# Minibinder substitutions at the surface of a COQ10 START domain protein

The target was the coenzyme Q-binding protein COQ10 START domain-containing protein from Streptomyces.

Target sequence: MRATLPDAGPDATLETLRDFASFPDHTSVVHEVQVVEDALGTFSSWNVEFRGGLLLWTQRDSIDWASRTVSFEQTEGDFEQFNGSWQVHPEGDATCIEFTAHFDFGMPSLSAVIDPLAQVALRDAIHAVLRGMFGDSLILHELSPVPAGL

Starting binder sequence: NEEIEELEEKIEEDEMAIKILEELISFYDRNDAHKSEEGSKFYRKLQKFLIIAQDILKDYKEKLEELQ

This is the structural model for those sequences.
């Protein structure tokens, strides 16, 4: 998934995206986020509504400032696997946000049923988050979906 | 037109998904398959995705109605 901010700088955009604890303030689909930093790394715990279905998980978070990338990988929770990244880069005078994720719910015999539903639900949740954080100036673009479990 | 046909196809797929999920949930209920730890986890996922599928179907039906 890709979005464009016509009037924002990439560093300010990255600072907003990495402030996970603020996400519940921007959108009602994110119910709760708790961030813990310790010697093993940075972790966040999420309670998020995906099209009426509540999912809870904990993830390890990392930031690569050189590439302006926030990465995450589930360590525990409702997914079997959930990992991805937020990447921010300049595009002319605008800023481009790119979100990618891989997810697996541990239901392989039902993948033809589950995966399309999950892709729609995740896309819609991410759209709600980005719209809440950046408002009406945000331009949303659709990327080709990445199949789960690849 | 193509947009209407695409929505109709998505609605049919979503309705089939709901039927499959409902049948599996009913199977777990009748056979107490949800009482094991592994069965309980799978059962809860089925319930979550039934809710998700129903919400998406409602949205697709509303969009189709707007195009007609």
């Amino acid at each position: 998934m890709r979005a464009t901010l016509p009037d924002a700088g990439p560093d300010a955009t990255l600072e907003t995206l990495r402030d996970f604890a603020s996400f519940p303030d921007h959108t009602s689909v994110v119910h709760e986020v708790q961030v813990v930093e310790d010697a093993l790394g940075t972790f966040s715990s999420w309670n998020v509504e995906f099209r009426g279905g509540l999912l809870l998980w904990t993830q390890r978070d990392s930031i690569d400032w050189a590439s302006r990338t926030v990465s995450f990988e589930q360590t525990e929770g409702d997914f079997e696997q959930f990992n991805g990244s937020w990447q921010v880069h300049p595009e002319g005078d605008a800023t481009c946000i790119e979100f990618t994720a891989h997810f697996d719910f541990g239901m392989p015999s039902l993948s033809a049923v589950i995966d399309p539903l999950a892709q729609v639900a995740l896309r819609d949740a991410i759209h709600a988050v980005l719209r809440g954080m950046f408002g009406d100036s945000l331009i949303l673009h659709e990327l080709s979906p990445v199949p789960a479990g690849l | 037109n193509e947009e209407i046909e695409e929505l109709e196809e998505k609605i049919e797929e979503d309705e089939m998904a709901i039927k499959i999920l409902e049948e599996l949930i009913s199977f777990y209920d009748r056979n107490d398959a949800h009482k094991s730890e592994e069965g309980s986890k799978f059962y809860r996922k089925l319930q979550k995705f039934l809710i998700i599928a129903q919400d998406i179907l409602k949205d697709y039906k509303e969009k189709l109605e707007e195009l007609q």

None of these binders was made or assayed, so every structure and effect on binding is a prediction.

## The target's M107 loop and R51

K45L gave a predicted gain over the starting design. The binder's K45, on helix 2, had hydrogen-bonded to the backbone of target F105 and rested against target M107. Leucine gave up that bond and packed against both residues, suggesting that this hydrophobic loop suited a nonpolar partner. Elsewhere, binder K41 reached target G77 and D78, while binder L46 left M107. K45L was carried forward.

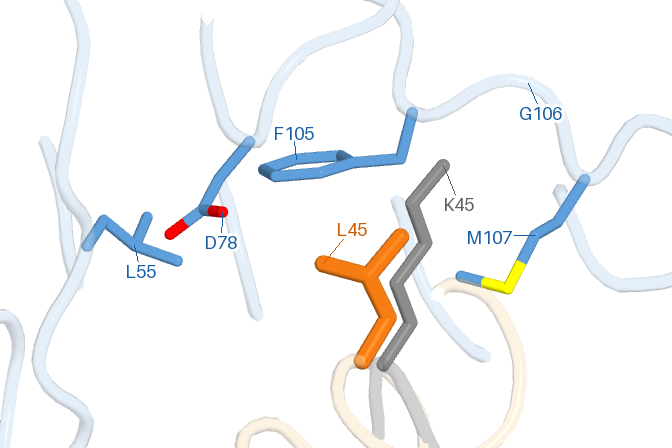
K45L, with the old side chain in gray, the new one in orange, and target residues including F105, G106 and M107 in blue. Throughout, dashed lines are the polar contacts of just the one model drawn; a bond that most other predictions lack is treated as absent in the text.

The mutant F42K/D59S was superior by the score to the best design so far. Binder F42 had touched target M107 and L110, whereas lysine kept only M107. At binder position 59, a salt bridge and packing with target R51 gave way to a serine hydrogen bond. Binder L21 also met target V113, binder L46 returned to M107, and binder D55 added a backbone hydrogen bond with R51. Both substitutions were kept, though neither could be credited alone.

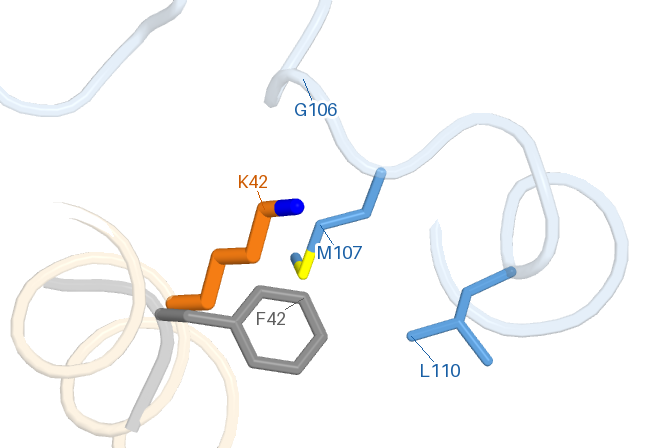
F42K beside target G106, M107 and L110.

## The target helix around I114 and its flanking loop

L21F/A33I/K42E/K63Y brought a predicted gain and became the best design so far. On binder helix 1, L21 had reached only target V113, but phenylalanine spanned V113, I114 and L117. Binder Y63 lay against target P147, where lysine had found no lasting partner, and binder Y60 picked up target V146. Binder E42 stayed on target M107, and the binder's loop position 33 remained outside the interface. Wider coverage of nonpolar surface by aromatic rings plausibly outweighed the contacts lost from binder I20 to V113 and binder F49 to L117, although no substitution was isolated.

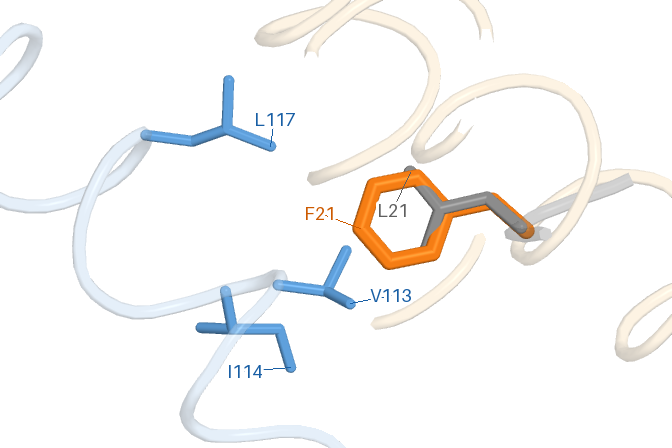
L21F beside target V113, I114 and L117.

K41L/F49Y produced a large predicted loss. Binder K41 had hydrogen-bonded to the backbone of target G77 and F79, which a leucine side chain cannot do. Binder F49 had sat among target F105, I114 and A118, nonpolar surroundings for an added hydroxyl. The mutant could not be placed reliably on the target, and either substitution might have been responsible.

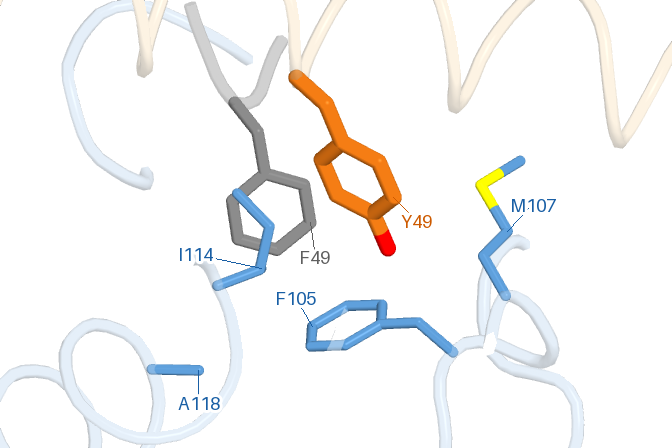
F49Y with target F105, M107, I114 and A118.

With E38Q/R44K, the score was essentially unchanged, and the pair was not kept. Binder Q38 grazed target G106, where glutamate had made no lasting contact, and neither side chain at binder position 44 engaged the target.

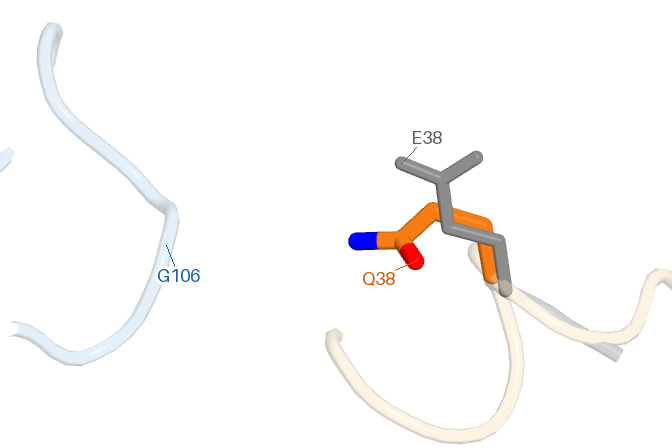
E38Q near target G106.

## Binder helix 1 and the middle of helix 2

D14T was neither a predicted gain nor a loss. Aspartate and threonine alike only brushed target L117, so the charge at this binder position seemed to matter little. D14 stayed.

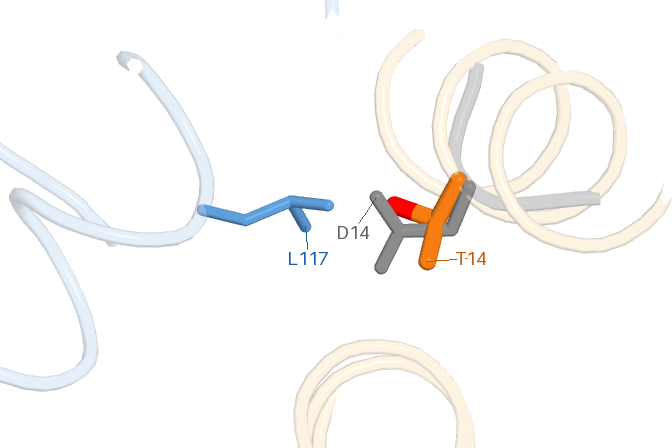
D14T near target L117.

The mutant E8K/R44K scored level with the best design so far and was set aside. Neither binder position held a steady contact before or after, which probably explained why even a charge reversal was tolerated.

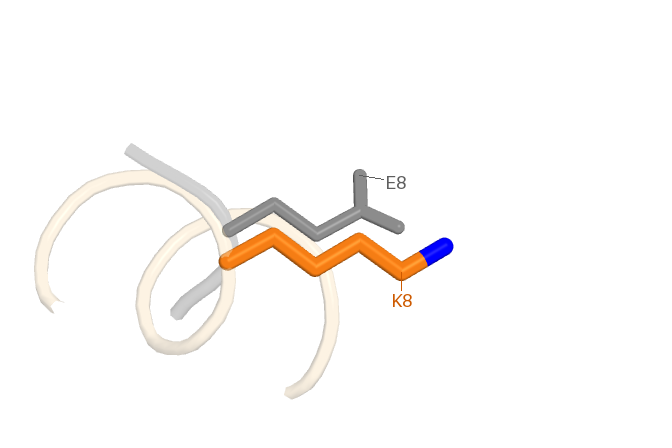
E8K, with no target residue near enough to be drawn.

I52L/A53S was far inferior by the score. Binder I52 had lain against target G53, and binder A53 against target L117. No dependable binding arrangement emerged for the mutant, so its new contacts were unknown. Leucine's different branching may have fitted the target loop poorly, or serine's hydroxyl may have been unwelcome beside L117.

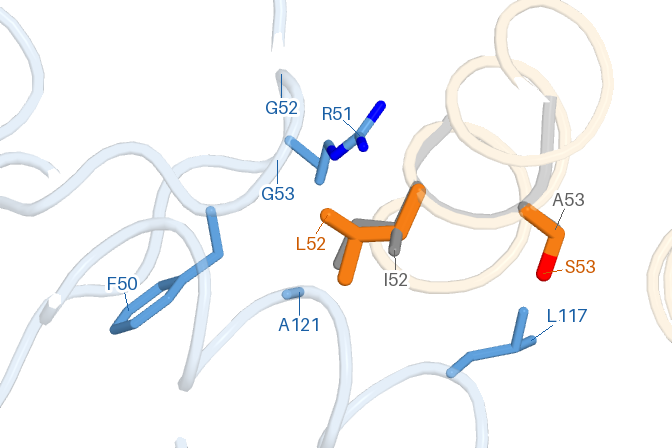
I52L/A53S laid onto the earlier design's pose, with target residues including F50, G53, L117 and A121.

E22K made no appreciable difference to predicted binding and was not retained. Unlike its neighbor F21, this binder position had no persistent target partner with either charge.

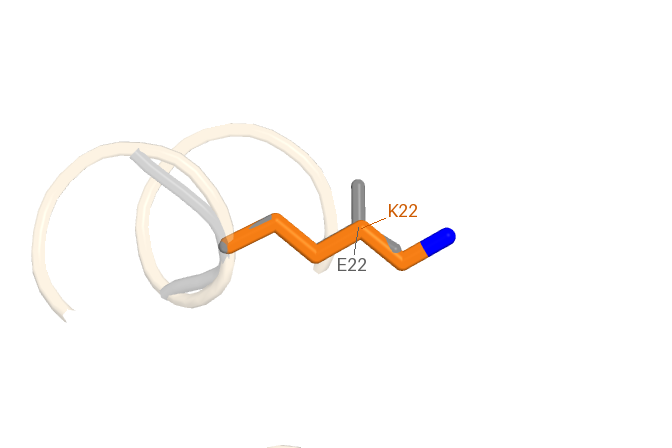
E22K, with no target residue within drawing distance.

## Across the target's helix, loops and strands

A large predicted loss followed F21L/L45K/K48A/S59D. Binder L21 only skimmed the target helix that phenylalanine had covered, and binder K45 exchanged packing on target F105 for its former backbone hydrogen bond. Alanine at binder position 48 lost lysine's hydrogen bond to the backbone of target L54 and its salt bridge with target D78, though binder R44 took up D78. Binder D59 paired with target R51 again. Three of the substitutions undid parts of earlier gains, a likely reason for the loss, but their shares could not be separated.

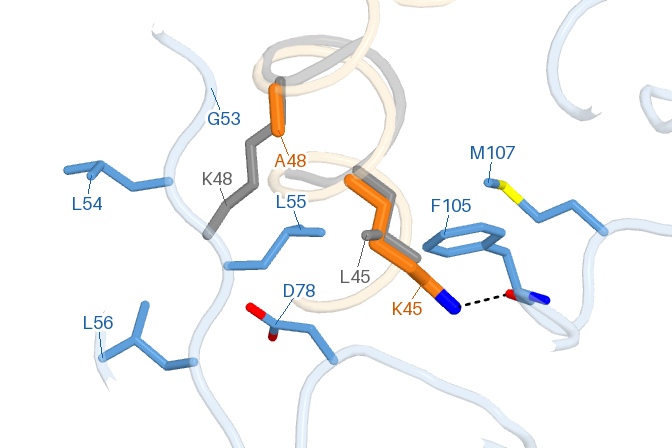
L45K/K48A with target residues including L54, D78, F105 and M107.

By the score, F21Q/E42D/L46W/I52V was far inferior to the best design so far. The binder adopted a different pose, with its Q21 hydrogen-bonding to target S109 and touching L110 instead of covering V113, I114 and L117. Binder D42 lost target M107, binder W46 kept it, and binder V52 met target F50 and R51 in place of G53. Putting a polar amide where an aromatic ring had covered the target helix was one plausible cause among several.

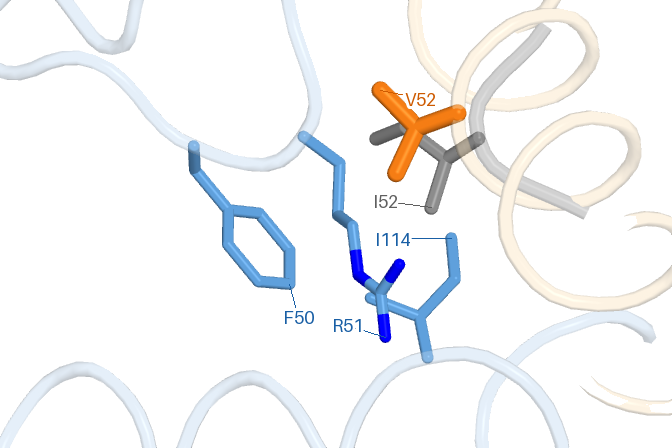
I52V with target F50, R51 and I114, the old binder laid onto the new pose.

## Along the target helix from L110 to L117

A53G left predicted binding about where it was. Without the methyl group, the binder's contact with target L117 at this position became marginal, suggesting that it had contributed little. Alanine was retained.

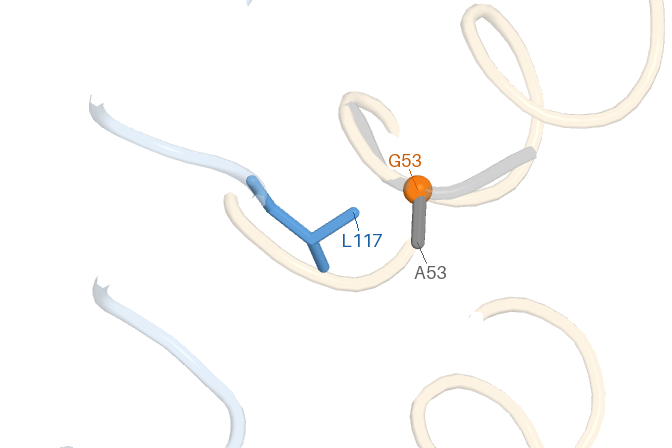
A53G beside target L117.

I20T was neither superior nor inferior by the score and was not adopted. Binder I20 had made only glancing contact with target L110 and V113, and threonine still brushed L110. The position appeared peripheral enough to accept a polar group.

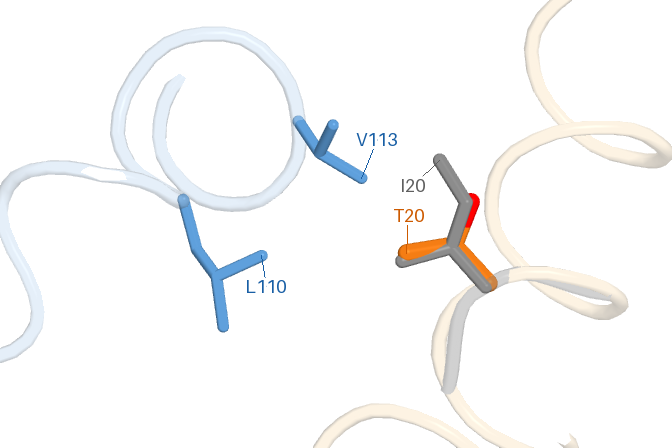
I20T near target L110 and V113.

For E42W/I51T/A53W/Y60F, the result was a large predicted loss. Binder W53 reached target F50 and R51 as well as L117, and the binder shifted. Its F21 slid off target L117 and picked up L110, its T51 lacked isoleucine's contact with target G52, and its F60 lacked tyrosine's with target V146. Binder W42 stayed on target M107. New contacts, including a salt bridge from binder D14 to R51, did not compensate. Tryptophan in an alanine's space may have displaced the binder, but it was never tried alone.

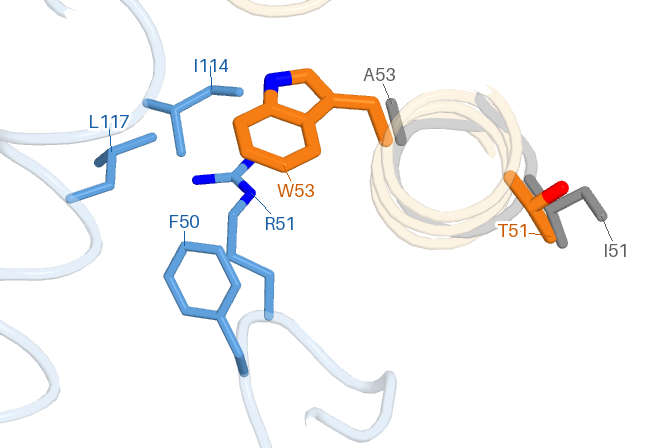
A53W/I51T with target F50, R51, I114 and L117, the old binder laid onto the new pose.

## The target's L54 strand and F105 patch

K48T was neutral by the score and was not kept. Binder K48 had bonded to the backbone of target L54, leaned on L55 and formed a salt bridge with D78, while threonine simply packed against target G53. Binder L46 also lost target M107. Binder R44 took over the salt bridge, which may have cushioned the change.

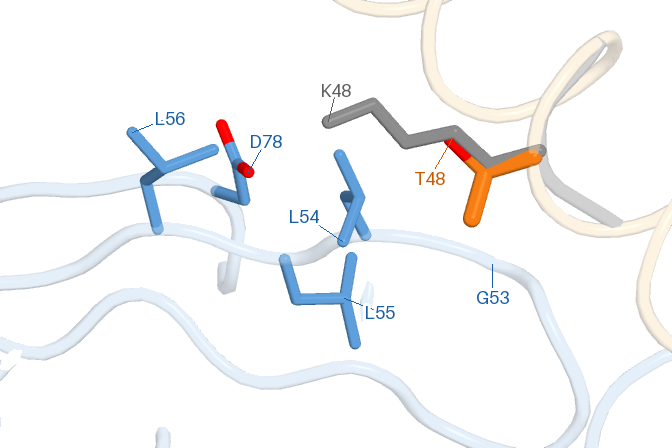
K48T with target G53, L54, L55, L56 and D78.

F49Y alone caused a large predicted loss. Tyrosine touched the same target residues as phenylalanine, F105, I114 and A118, so the contacts did not explain the result. A likely reason was the cost of burying a hydroxyl among nonpolar side chains. This substitution could by itself have accounted for the outcome of K41L/F49Y, leaving the effect of K41L unknown.

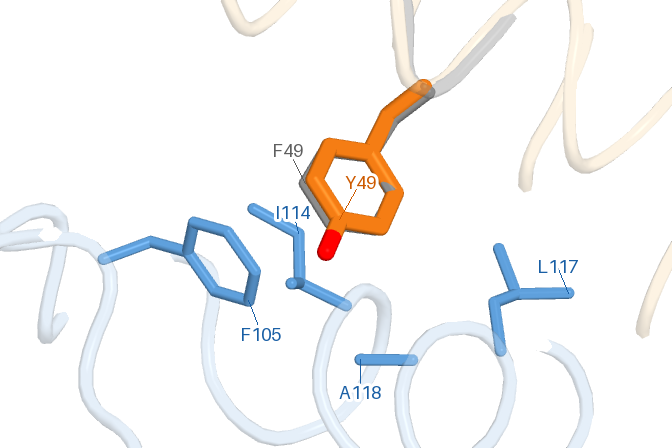
F49Y with target F105, I114, L117 and A118.

K48V/D55S roughly tied with the best design so far and did not replace it. Binder V48 rested on target G53 and L55, while binder R44 assumed lysine's bonds to the target's L54 backbone and D78. Binder S55 replaced a salt bridge to target R51 with hydrogen bonding. Binder I52 moved from target G53 to A121, and binder L46 lost target M107. The polar contacts seemed to have been replaced at little net cost.

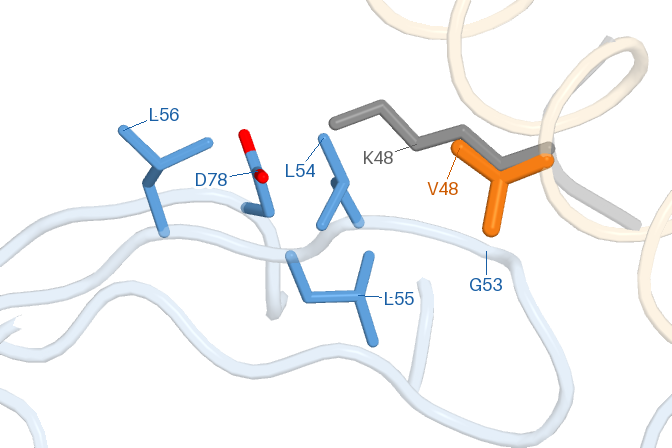
K48V with target G53, L54, L55, L56 and D78.

## The whole interface

The best design overall came from the third mutant and differed from the start by L21F/A33I/F42E/K45L/D59S/K63Y. It was far superior to the start by the score, and its interface was modelled with confidence.

Final binder sequence: NEEIEELEEKIEEDEMAIKIFEELISFYDRNDIHKSEEGSKEYRLLQKFLIIAQDILKSYKEYLEELQ

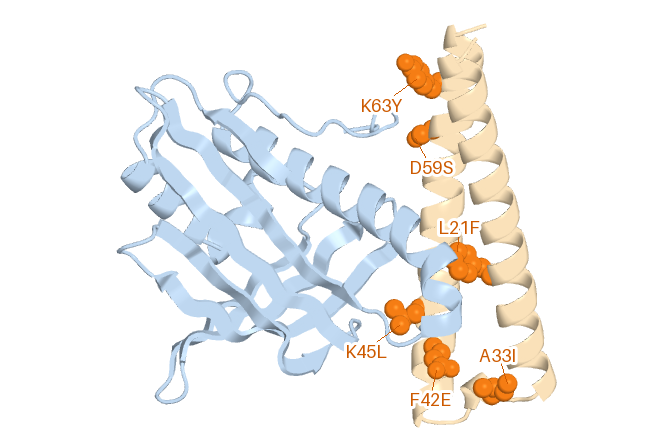
The final complex, with the target in pale blue, the binder in pale orange and the side chains changed from the start as orange spheres.

The predictions favored a hydrophobic binder face over the target's F105–M107 loop and adjoining helix. The clearest evidence was for leucine over lysine at binder position 45 and phenylalanine over tyrosine at 49. Phenylalanine at binder position 21, across target V113, I114 and L117, was supported only by combined mutants, as were binder S59 and the contacts of binder Y60 and Y63 with target V146 and P147.

The polar rim was more forgiving. Target R51 accepted hydrogen bonds in place of salt bridges, and binder position 48 accepted threonine or valine, with binder R44 reaching target D78 in both cases. The substitutions tried at binder positions 8, 14, 20, 22, 38 and 44 offered no predicted gain.

The predictions argued most directly against a hydroxyl on the ring at binder position 49. Less certainly, they favored keeping the binder's F21 and I52, and holding its position 53 to alanine or glycine rather than a polar or bulky side chain.